The target is a DNA-binding MarR family transcriptional regulator from Actinomycetes, and the binder is a nanobody, a single antibody domain that grips with three loops. Structures and outcomes alike are computed: each binding effect is a prediction scored on a modelled interface, not a measurement. Both chains are numbered sequentially from their first residue.

Target sequence: MTSDHAVPLSKTDFEELARFRFGIRRYLRFSEETVRKRGLTSQQYQLMLALKGYPGKDWATIQELAGRLQLRHHSVVELVNRATDRALVRREPDPADARVARVVLTASGDEILEELSEMHRDELKLIASEFRLPALGT

Starting binder: QVQLQESGGGLVQAGGSLRLSCAASGTKFDPLYMGWYRQAPGKEREFVATISVIGGAKYADSVKGRFTISRDNAKNTVYLQMNSLKPEDTAVYYCAVAQSRRSKTEYWGQGTQVTVSS

Predicted complex (target, then binder):
């Protein structure tokens, strides 16, 4: 059946939408609780993950991190300062332009992120079926 | 300044167990790593165990399987459960904290004596 108008969503479509939102919420709650219980803040974890997983490189500027973390510039400055004080990250000058500061993981930050990431991977394996993308008739 | 207070040392017969504790406190204190070192008479201080803030533990080969390190981050306290103790475990045990496993900026406690008799 070809149509310019979408077929109305079925009961099954709503069940898939609801399941997907529940899975996202369950994973995010797990992450927040796990990180806090281990003595870090969720933002410190998210910062380290954003650096390690930054597309195409292993460092980022404050402006790039603000975009990736969806935080205001000044909030990222404060987050980076707190993470630096804890030796999770550091700043270094960009080799091509010394006026640009690169934020990078330290060896300690990398090790801590790896330990946290193993816990998140284990949870994702447990709840993977809840994350199946809703097909919504497509 | 970081302050470290060890406790739990003492005299025990070979094959016995002890549990060491070390509470850490201080301004802006939030260590990524806590650990234990020991120094026997006439020997240099040697590594025993470390644990990251996440719980990743590493041990000296001489204590693997017998000692277990743990930490309570809410109390900034590290523990060393020592089982199957041997006379060669006799030493002063020192608590250490650091922001890196490799840093020489570790803070040390005053130590607690562990004596294992035959």
């Amino acid at each position: 059946m070809t149509s310019d108008h979408a077929v109305p969503l079925s009961k099954t479509d709503f069940e898939e939408l609801a399941r997907f939102r529940f899975g996202i919420r369950r994973y995010l709650r797990f992450s927040e609780e796990t990180v806090r219980k281990r003595g870090l803040t969720s933002q410190q974890y998210q910062l380290m993950l954003a650096l390690k997983g930054y597309p195409g490189k292993d460092w980022a500027t404050i402006q790039e991190l603000a975009g990736r973390l969806q935080l205001r510039h000044h909030s990222v400055v404060e987050l980076v300062n707190r993470a630096t004080d804890r030796a999770l990250v550091r700043r270094e000058p960009d080799p091509a332009d010394a006026r640009v500061a690169r934020v990078v993981l330290t060896a300690s930050g990398d090790e801590i992120l790896e330990e946290l990431s193993e816990m998140h991977r284990d949870e994702l394996k447990l709840i993977a079926s809840e994350f199946r993308l809703p097909a919504l008739g497509t | 300044q970081v302050q470290l207070q060890e406790s739990g040392g003492g005299l025990v017969q070979a094959g016995g167990s002890l549990r060491l504790s070390c509470a850490a406190s201080g301004t802006k204190f939030d260590p990524l790593y806590m650990g234990w070192y020991r120094q026997a008479p006439g020997k240099e201080r040697e590594f025993v165990a470390t644990i990251s803030v996440i719980g990743g533990a590493k041990y000296a080969d001489s204590v693997k399987g017998r000692f277990t390190i743990s930490r309570d981050n809410a109390k900034n306290t590290v523990y060393l459960q020592m089982n199957s103790l041997k006379p060669e475990d006799t030493a002063v045990y020192y608590c250490a904290v650091a922001q890196s496993r490799r840093s020489k900026t570790e803070y040390w406690g005053q130590g607690t004596q562990v004596t294992v008799s035959s």

In the starting model, all three loops touch the target. In the first loop, binder Asp30 forms a salt bridge with target Arg86, Leu32 packs against target Arg86 and Leu88, and Tyr33 packs on target Ser108 and Glu111 while hydrogen bonding to Glu111. In the second, binder Ile54 lies among target Arg38, Ile112, Glu115, Leu116 and Met119, Ser52 and Gly56 hydrogen bond to target Glu115, and Lys58 pairs with target Glu111. In the third, binder Gln99 and Arg101 reach target Ala87, Ser108 and Glu111. This design is the first incumbent; each candidate edits the incumbent of its moment.

## Candidate 1: D30S, Y33S, S100V

In the D30S, Y33S, S100V variant, the interaction with the target is predicted to be greatly weakened, so the incumbent stays. Asp30 gives up its charge opposite target Arg86, and Tyr33 loses the ring that rests on target Ser108 and Glu111. Ser100, in the third loop, only grazes target Ser108 beforehand. The model offers no reliable placement for the new side chains, so their contacts are unknown. Losing a charge and an aromatic ring together may be costly, but the edits cannot be separated.

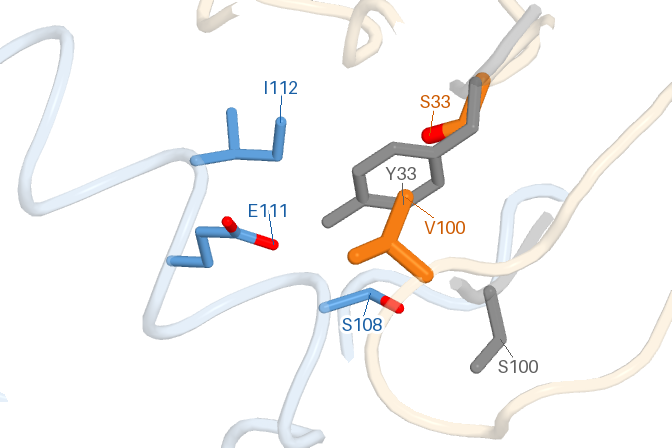
Y33S and S100V laid onto the earlier design's pose, near target Ser108, Glu111 and Ile112, with old side chains gray, new ones orange and target residues blue. Throughout, dashed lines are the polar contacts of just the one model drawn; the description keeps to bonds found in a majority of the models.

## Candidate 2: L32Y, Y33R, S52F

Predicted binding strength for the L32Y, Y33R, S52F variant seems far lower than for the incumbent, which is kept. Before the edits, Leu32 packs on target Arg86 and Leu88, Tyr33 engages target Ser108 and Glu111, and Ser52 hydrogen bonds to target Glu115. Afterwards the binding pose is too uncertain to read. Two of the edits swap in much larger side chains, and crowding is a possible cause.

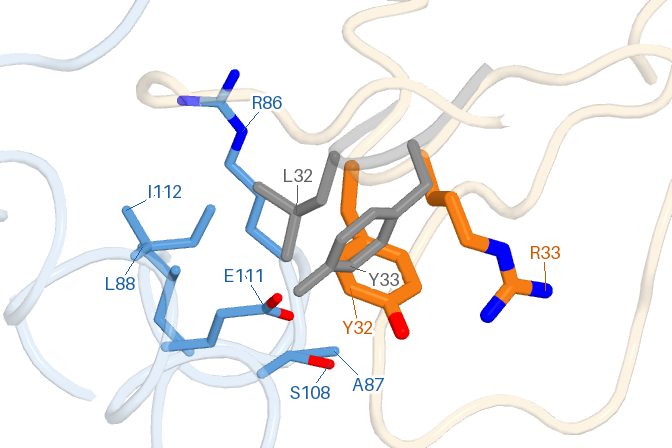
L32Y and Y33R laid onto the earlier design's pose, near target Arg86, Ala87, Leu88, Ser108, Glu111 and Ile112.

## Candidate 3: K58N, S100D

For binding to the target, K58N with S100D is predicted to be very harmful, and the incumbent remains. Lys58, in the second loop, starts in a salt bridge with target Glu111; Asn58 has no charge to offer in return. Ser100 starts with only a light touch on target Ser108, and Asp100 brings a negative charge to a region that includes acidic Glu111. The charge balance plausibly suffers, though no trustworthy pose shows it.

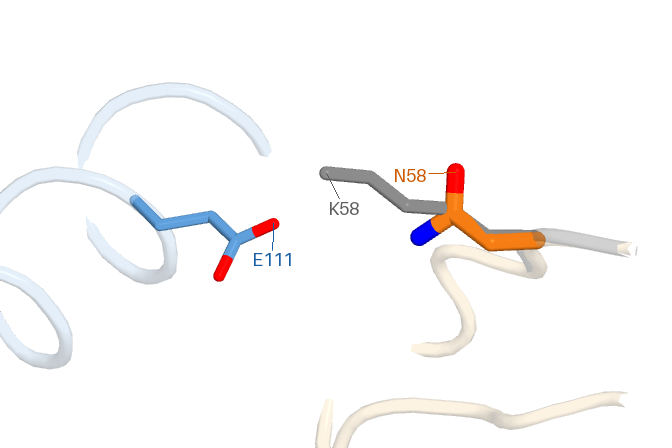
K58N laid onto the earlier design's pose, near target Glu111.

## Candidate 4: D30Q

With D30Q, the binder likely ranks above the incumbent in predicted binding, and the edit is carried forward. Asp30 loses its salt bridge and packing with target Arg86, while the backbone hydrogen bond from position 30 to Arg86 persists. Nearby, binder Lys28 gains a salt bridge with target Asp85, and Phe29 now packs on target Asp85 and Arg86. Ile54 loses its contact with target Met119. Removing a negative charge close to acidic Asp85 may help this edge of the interface settle.

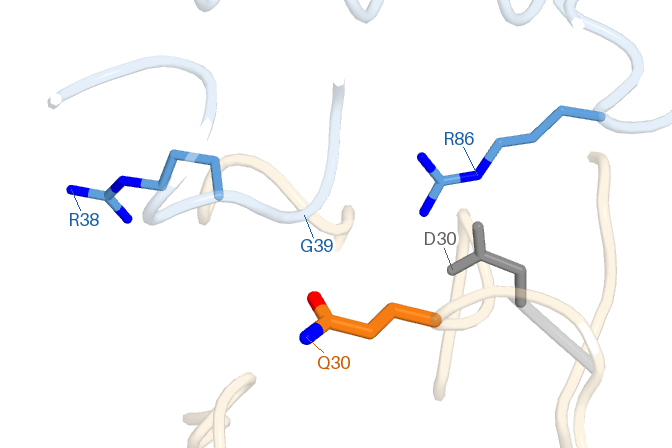
D30Q in the first loop, near target Arg38, Gly39 and Arg86.

## Candidate 5: V53L, R101D

With V53L and R101D in place, the binder is predicted to outbind the incumbent, and both edits are kept. In the second loop, Val53 makes only slight contacts, whereas Leu53 packs on target Arg38 and Leu40. In the third, Arg101 gives up salt bridges with target Glu111 and Glu115, and Asp101 merely brushes target Ser108. Neighboring Arg102 picks up a salt bridge with Glu111, which may offset part of that loss. Leucine's larger nonpolar surface is a likely contributor, but the two edits are not tested apart.

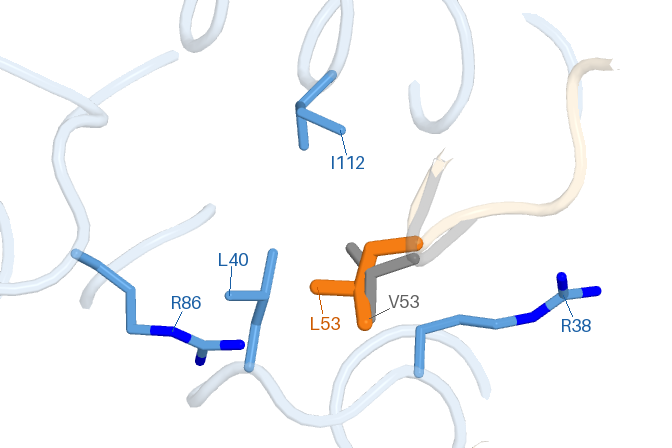
V53L in the second loop, near target Arg38, Leu40, Arg86 and Ile112.

## Candidate 6: I54V, D101N

In the I54V, D101N variant, the interaction with the target is predicted to be weakened, and the incumbent holds. Val54 keeps the same listed partners as Ile54: target Arg38, Ile112, Glu115 and Leu116. Asn101, like Asp101, barely meets target Ser108. The recorded change is next door, where binder Leu53 no longer packs on Arg38. Valine's smaller nonpolar surface may fill the site less well, but the contacts explain the result only in part.

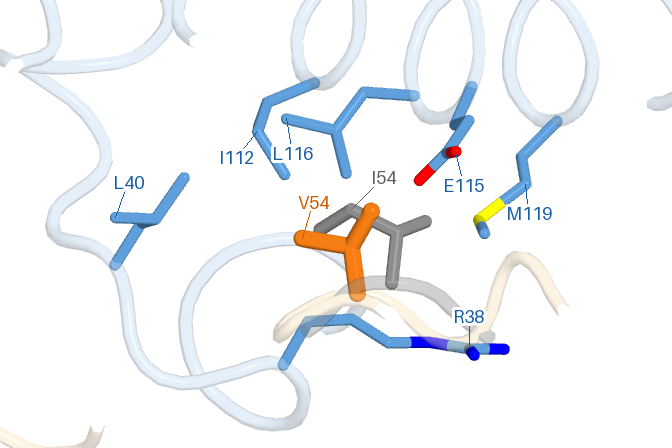
I54V in the second loop, near target Arg38, Leu40, Ile112, Glu115, Leu116 and Met119.

## Candidate 7: F29E, S52Y, L53I

Predicted binding strength for the F29E, S52Y, L53I variant seems far lower than for the incumbent, which stays in place. Phe29 had packed on target Asp85 and Arg86, Ser52 had hydrogen bonded to target Glu115, and Leu53 had covered target Arg38 and Leu40. The new arrangement cannot be modelled with confidence. Glu29 would put a negative charge near target Asp85, a plausible source of repulsion, yet the blame may be shared.

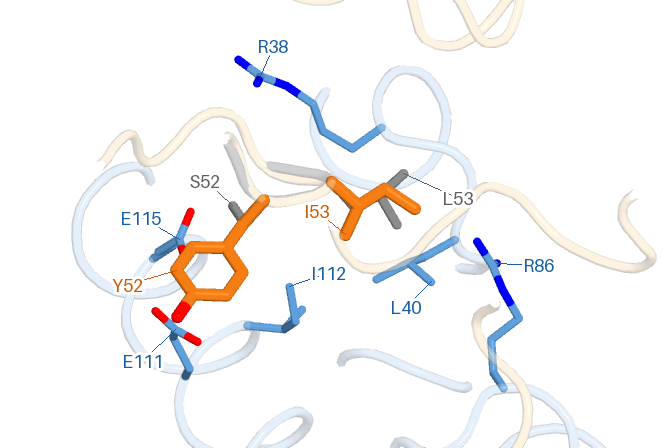
S52Y and L53I laid onto the earlier design's pose, near target Arg38, Leu40, Arg86, Glu111, Ile112 and Glu115.

## Candidate 8: Q30S, L53V, G56S

For binding to the target, the combination of Q30S, L53V and G56S is predicted to be very harmful, so none of it is adopted. Here the model can be read. Ser30 keeps the backbone hydrogen bond to target Arg86, and Ser56 even adds side-chain contact with target Glu115, replacing Gly56's backbone hydrogen bond. Val53, however, loses Leu53's packing on target Arg38 and Leu40, and binder Lys28 loses its salt bridge with target Asp85. Less nonpolar cover and one fewer charge pair may outweigh the gain.

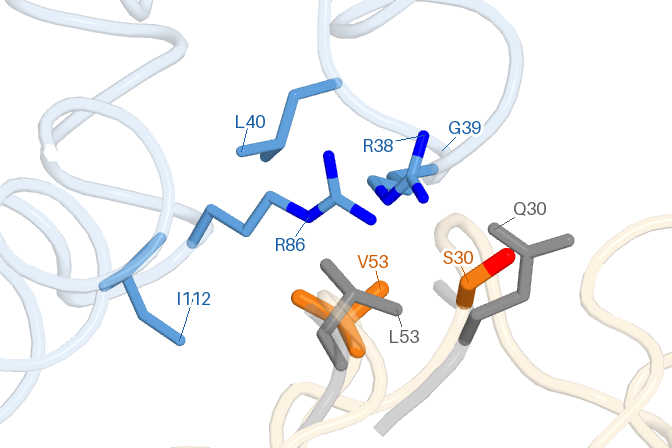
Q30S and L53V, near target Arg38, Gly39, Leu40, Arg86 and Ile112.

## Candidate 9: Y33N, G56H

With Y33N and G56H, the binder likely ranks far below the incumbent by prediction, and the incumbent is retained. Tyr33 had packed on target Ser108 and Glu111 and hydrogen bonded to both; Asn33 is polar but has no ring. Gly56 had offered a backbone hydrogen bond to target Glu115, and His56 adds bulk there. Loss of the aromatic surface is one reasonable suspect, though the pose is unresolved and the edits arrive together.

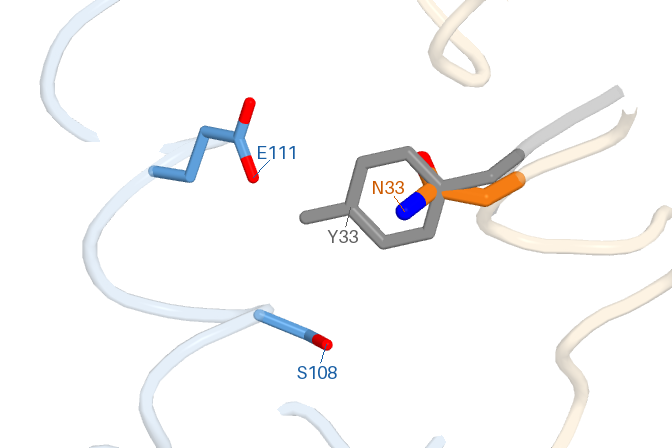
Y33N in the first loop, near target Ser108 and Glu111.

## Candidate 10: L32G, L53K

With L32G and L53K in place, the binder is predicted to underperform the incumbent by a wide margin, and the incumbent continues. Leu32 had packed on target Leu88, and glycine has no side chain to do so. Leu53 had packed on target Arg38 and Leu40; Lys53 would bring a positive charge beside positively charged Arg38. Lost nonpolar cover and like-charge repulsion both fit, but no dependable pose confirms either.

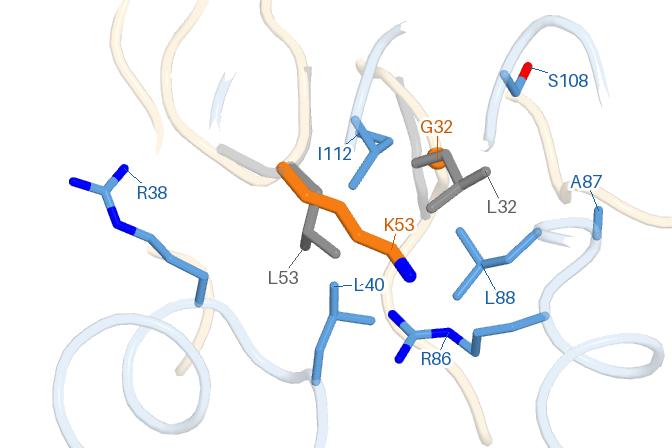
L32G and L53K laid onto the earlier design's pose, near target Arg38, Leu40, Arg86, Ala87, Leu88, Ser108 and Ile112.

## Candidate 11: L53I, G55T

In the L53I, G55T variant, the interaction with the target is predicted to be severely weakened, leaving the incumbent unchanged. Leu53 packs on target Arg38 and Leu40 beforehand, while Gly55, also in the second loop, lightly meets target Arg38 and Glu115. The model gives no clear view of the edited loop. Thr55 adds bulk where there was none, which may disturb a close approach; the share owed to Ile53 is unknown.

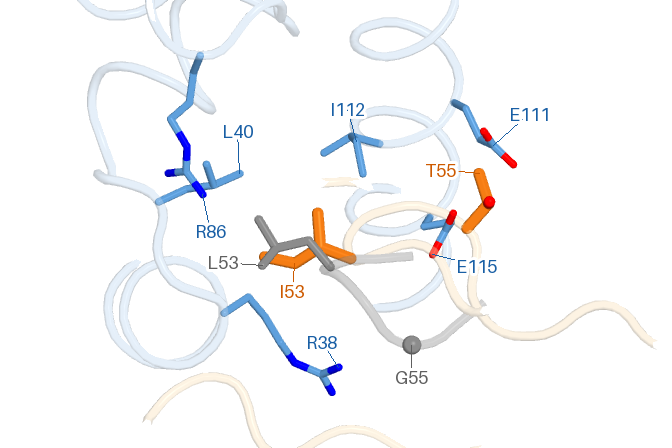
L53I and G55T laid onto the earlier design's pose, near target Arg38, Leu40, Arg86, Glu111, Ile112 and Glu115.

## Candidate 12: S52N, L53S, G56N

Predicted binding strength for the S52N, L53S, G56N variant seems much lower than for the incumbent, which survives again. Ser52 and Gly56 had both hydrogen bonded to target Glu115, Gly56 through its backbone, and Leu53 had packed on target Arg38 and Leu40. With the pose unresolved, the fate of these contacts is unclear. Ser53 is small and polar, so lost nonpolar packing is a sensible guess.

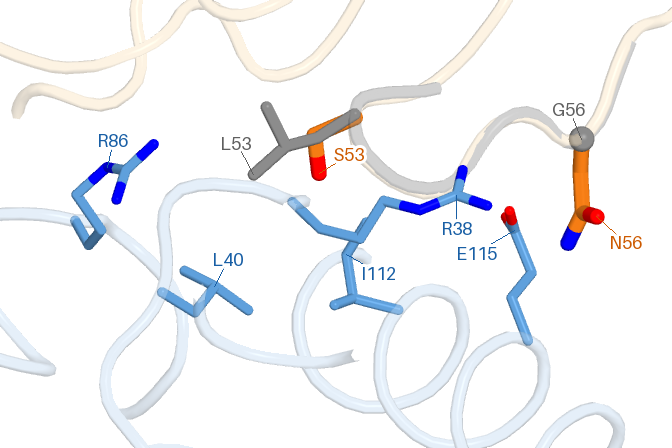
L53S and G56N laid onto the earlier design's pose, near target Arg38, Leu40, Arg86, Ile112 and Glu115.

## Candidate 13: Y33F, S100R, R102P

For binding to the target, Y33F with S100R and R102P is predicted to be beneficial, and all three edits are carried forward. Phe33 loses Tyr33's hydrogen bonds to target Ser108 and Glu111 but keeps the packing on both and adds target Ile112. In the third loop, Arg100 packs on target Thr106 and strengthens the backbone hydrogen bonding to Ser108. Pro102 trades Arg102's salt bridge with Glu111 for packing on target Ala107 and Ser108. Binder Gln99 and Asp101 also gain backbone hydrogen bonds to Ser108, and Leu32 gains packing on target Ala87. Added nonpolar contact may compensate for the lost polar links, but the edits share any credit.

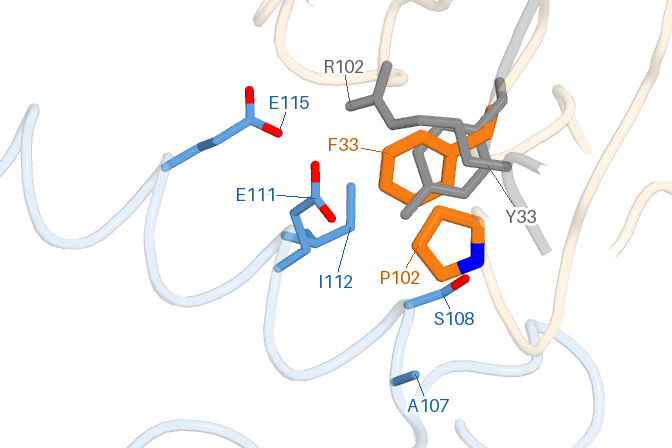
Y33F and R102P, near target Ala107, Ser108, Glu111, Ile112 and Glu115.

## Candidate 14: Q30L, F33M, G56V

With Q30L, F33M and G56V, the binder likely ranks far below the incumbent by prediction, so the edits are dropped. Gln30 and Gly56 had supplied backbone hydrogen bonds to target Arg86 and Glu115, and Phe33 had packed on target Ser108, Glu111 and Ile112. Met33 is nonpolar but not aromatic, so losing the ring may matter. The modelled pose is too doubtful to say more.

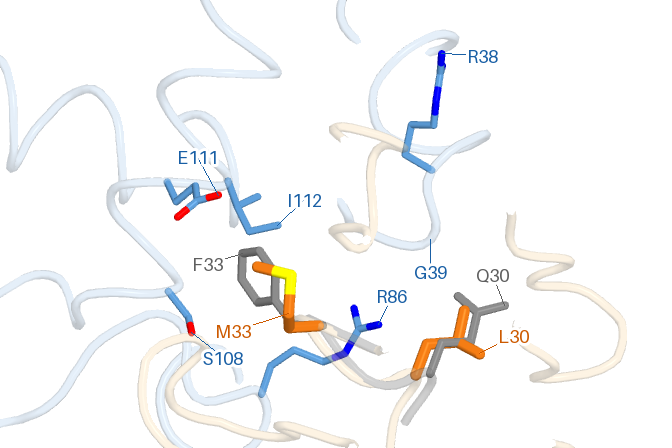
Q30L and F33M laid onto the earlier design's pose, near target Arg38, Gly39, Arg86, Ser108, Glu111 and Ile112.

## Candidate 15: D101L

With D101L in place, the binder is predicted to underperform the incumbent badly, and the incumbent stands. This edit is alone, so the effect belongs to position 101. Asp101 had packed on target Ala107 and made a backbone hydrogen bond to target Ser108; Leu101 only skims Ser108 and Glu111. Losses spread to its neighbors: Phe33 leaves target Ile112, Pro102 leaves Ala107, and Arg100 loses a backbone-to-backbone hydrogen bond with Ser108. The bulkier, nonpolar side chain may not suit this spot.

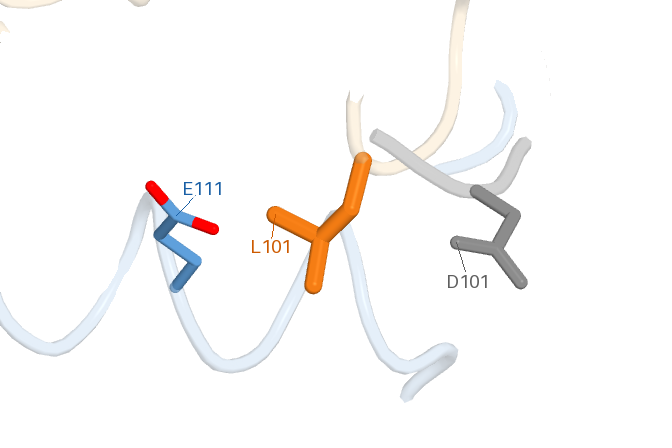
D101L, with the old binder laid onto the new pose, near target Glu111.

## What this target wants from a binder

The overall best is the design from candidate 13, carrying D30Q, Y33F, V53L, S100R, R101D and R102P. It is predicted to bind far better than the start.

Final binder: QVQLQESGGGLVQAGGSLRLSCAASGTKFQPLFMGWYRQAPGKEREFVATISLIGGAKYADSVKGRFTISRDNAKNTVYLQMNSLKPEDTAVYYCAVAQRDPSKTEYWGQGTQVTVSS

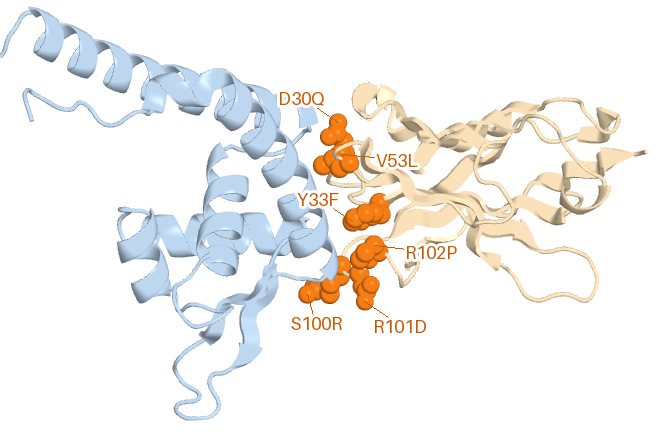
The whole final complex, with the target pale blue, the binder pale orange, and the side chains that differ from the start shown as orange spheres.

The predictions favor a nonpolar core flanked by matched charges and backbone hydrogen bonds. At binder position 33, an aromatic ring over target Ser108, Glu111 and Ile112 looks valuable: serine, arginine, asparagine and methionine all appear in losing combinations, while phenylalanine appears in a winning one. Position 53 seems to want leucine against target Arg38 and Leu40; valine, isoleucine, lysine and serine fare poorly, though always alongside other edits. Isoleucine at 54 and leucine at 32 look worth keeping, on similarly shared evidence.

At position 30, glutamine is favored over aspartate in a clean comparison, even without the salt bridge to target Arg86. Nearby, binder Lys28 can pair with target Asp85, and binder Lys58 with target Glu111; keeping these positive charges is sensible. Glycine at 55 and 56 and serine at 52 are best left alone, since every combination that replaces them is predicted to lose.

In the third loop, the trio Arg100, Asp101 and Pro102 lies along target Thr106, Ala107 and Ser108. Only Asp101 has isolated support, against leucine. What to avoid, then, is negative charge near target Asp85, positive charge near target Arg38, bulk in the tight second loop, and any edit that pulls the third loop away from target Ser108.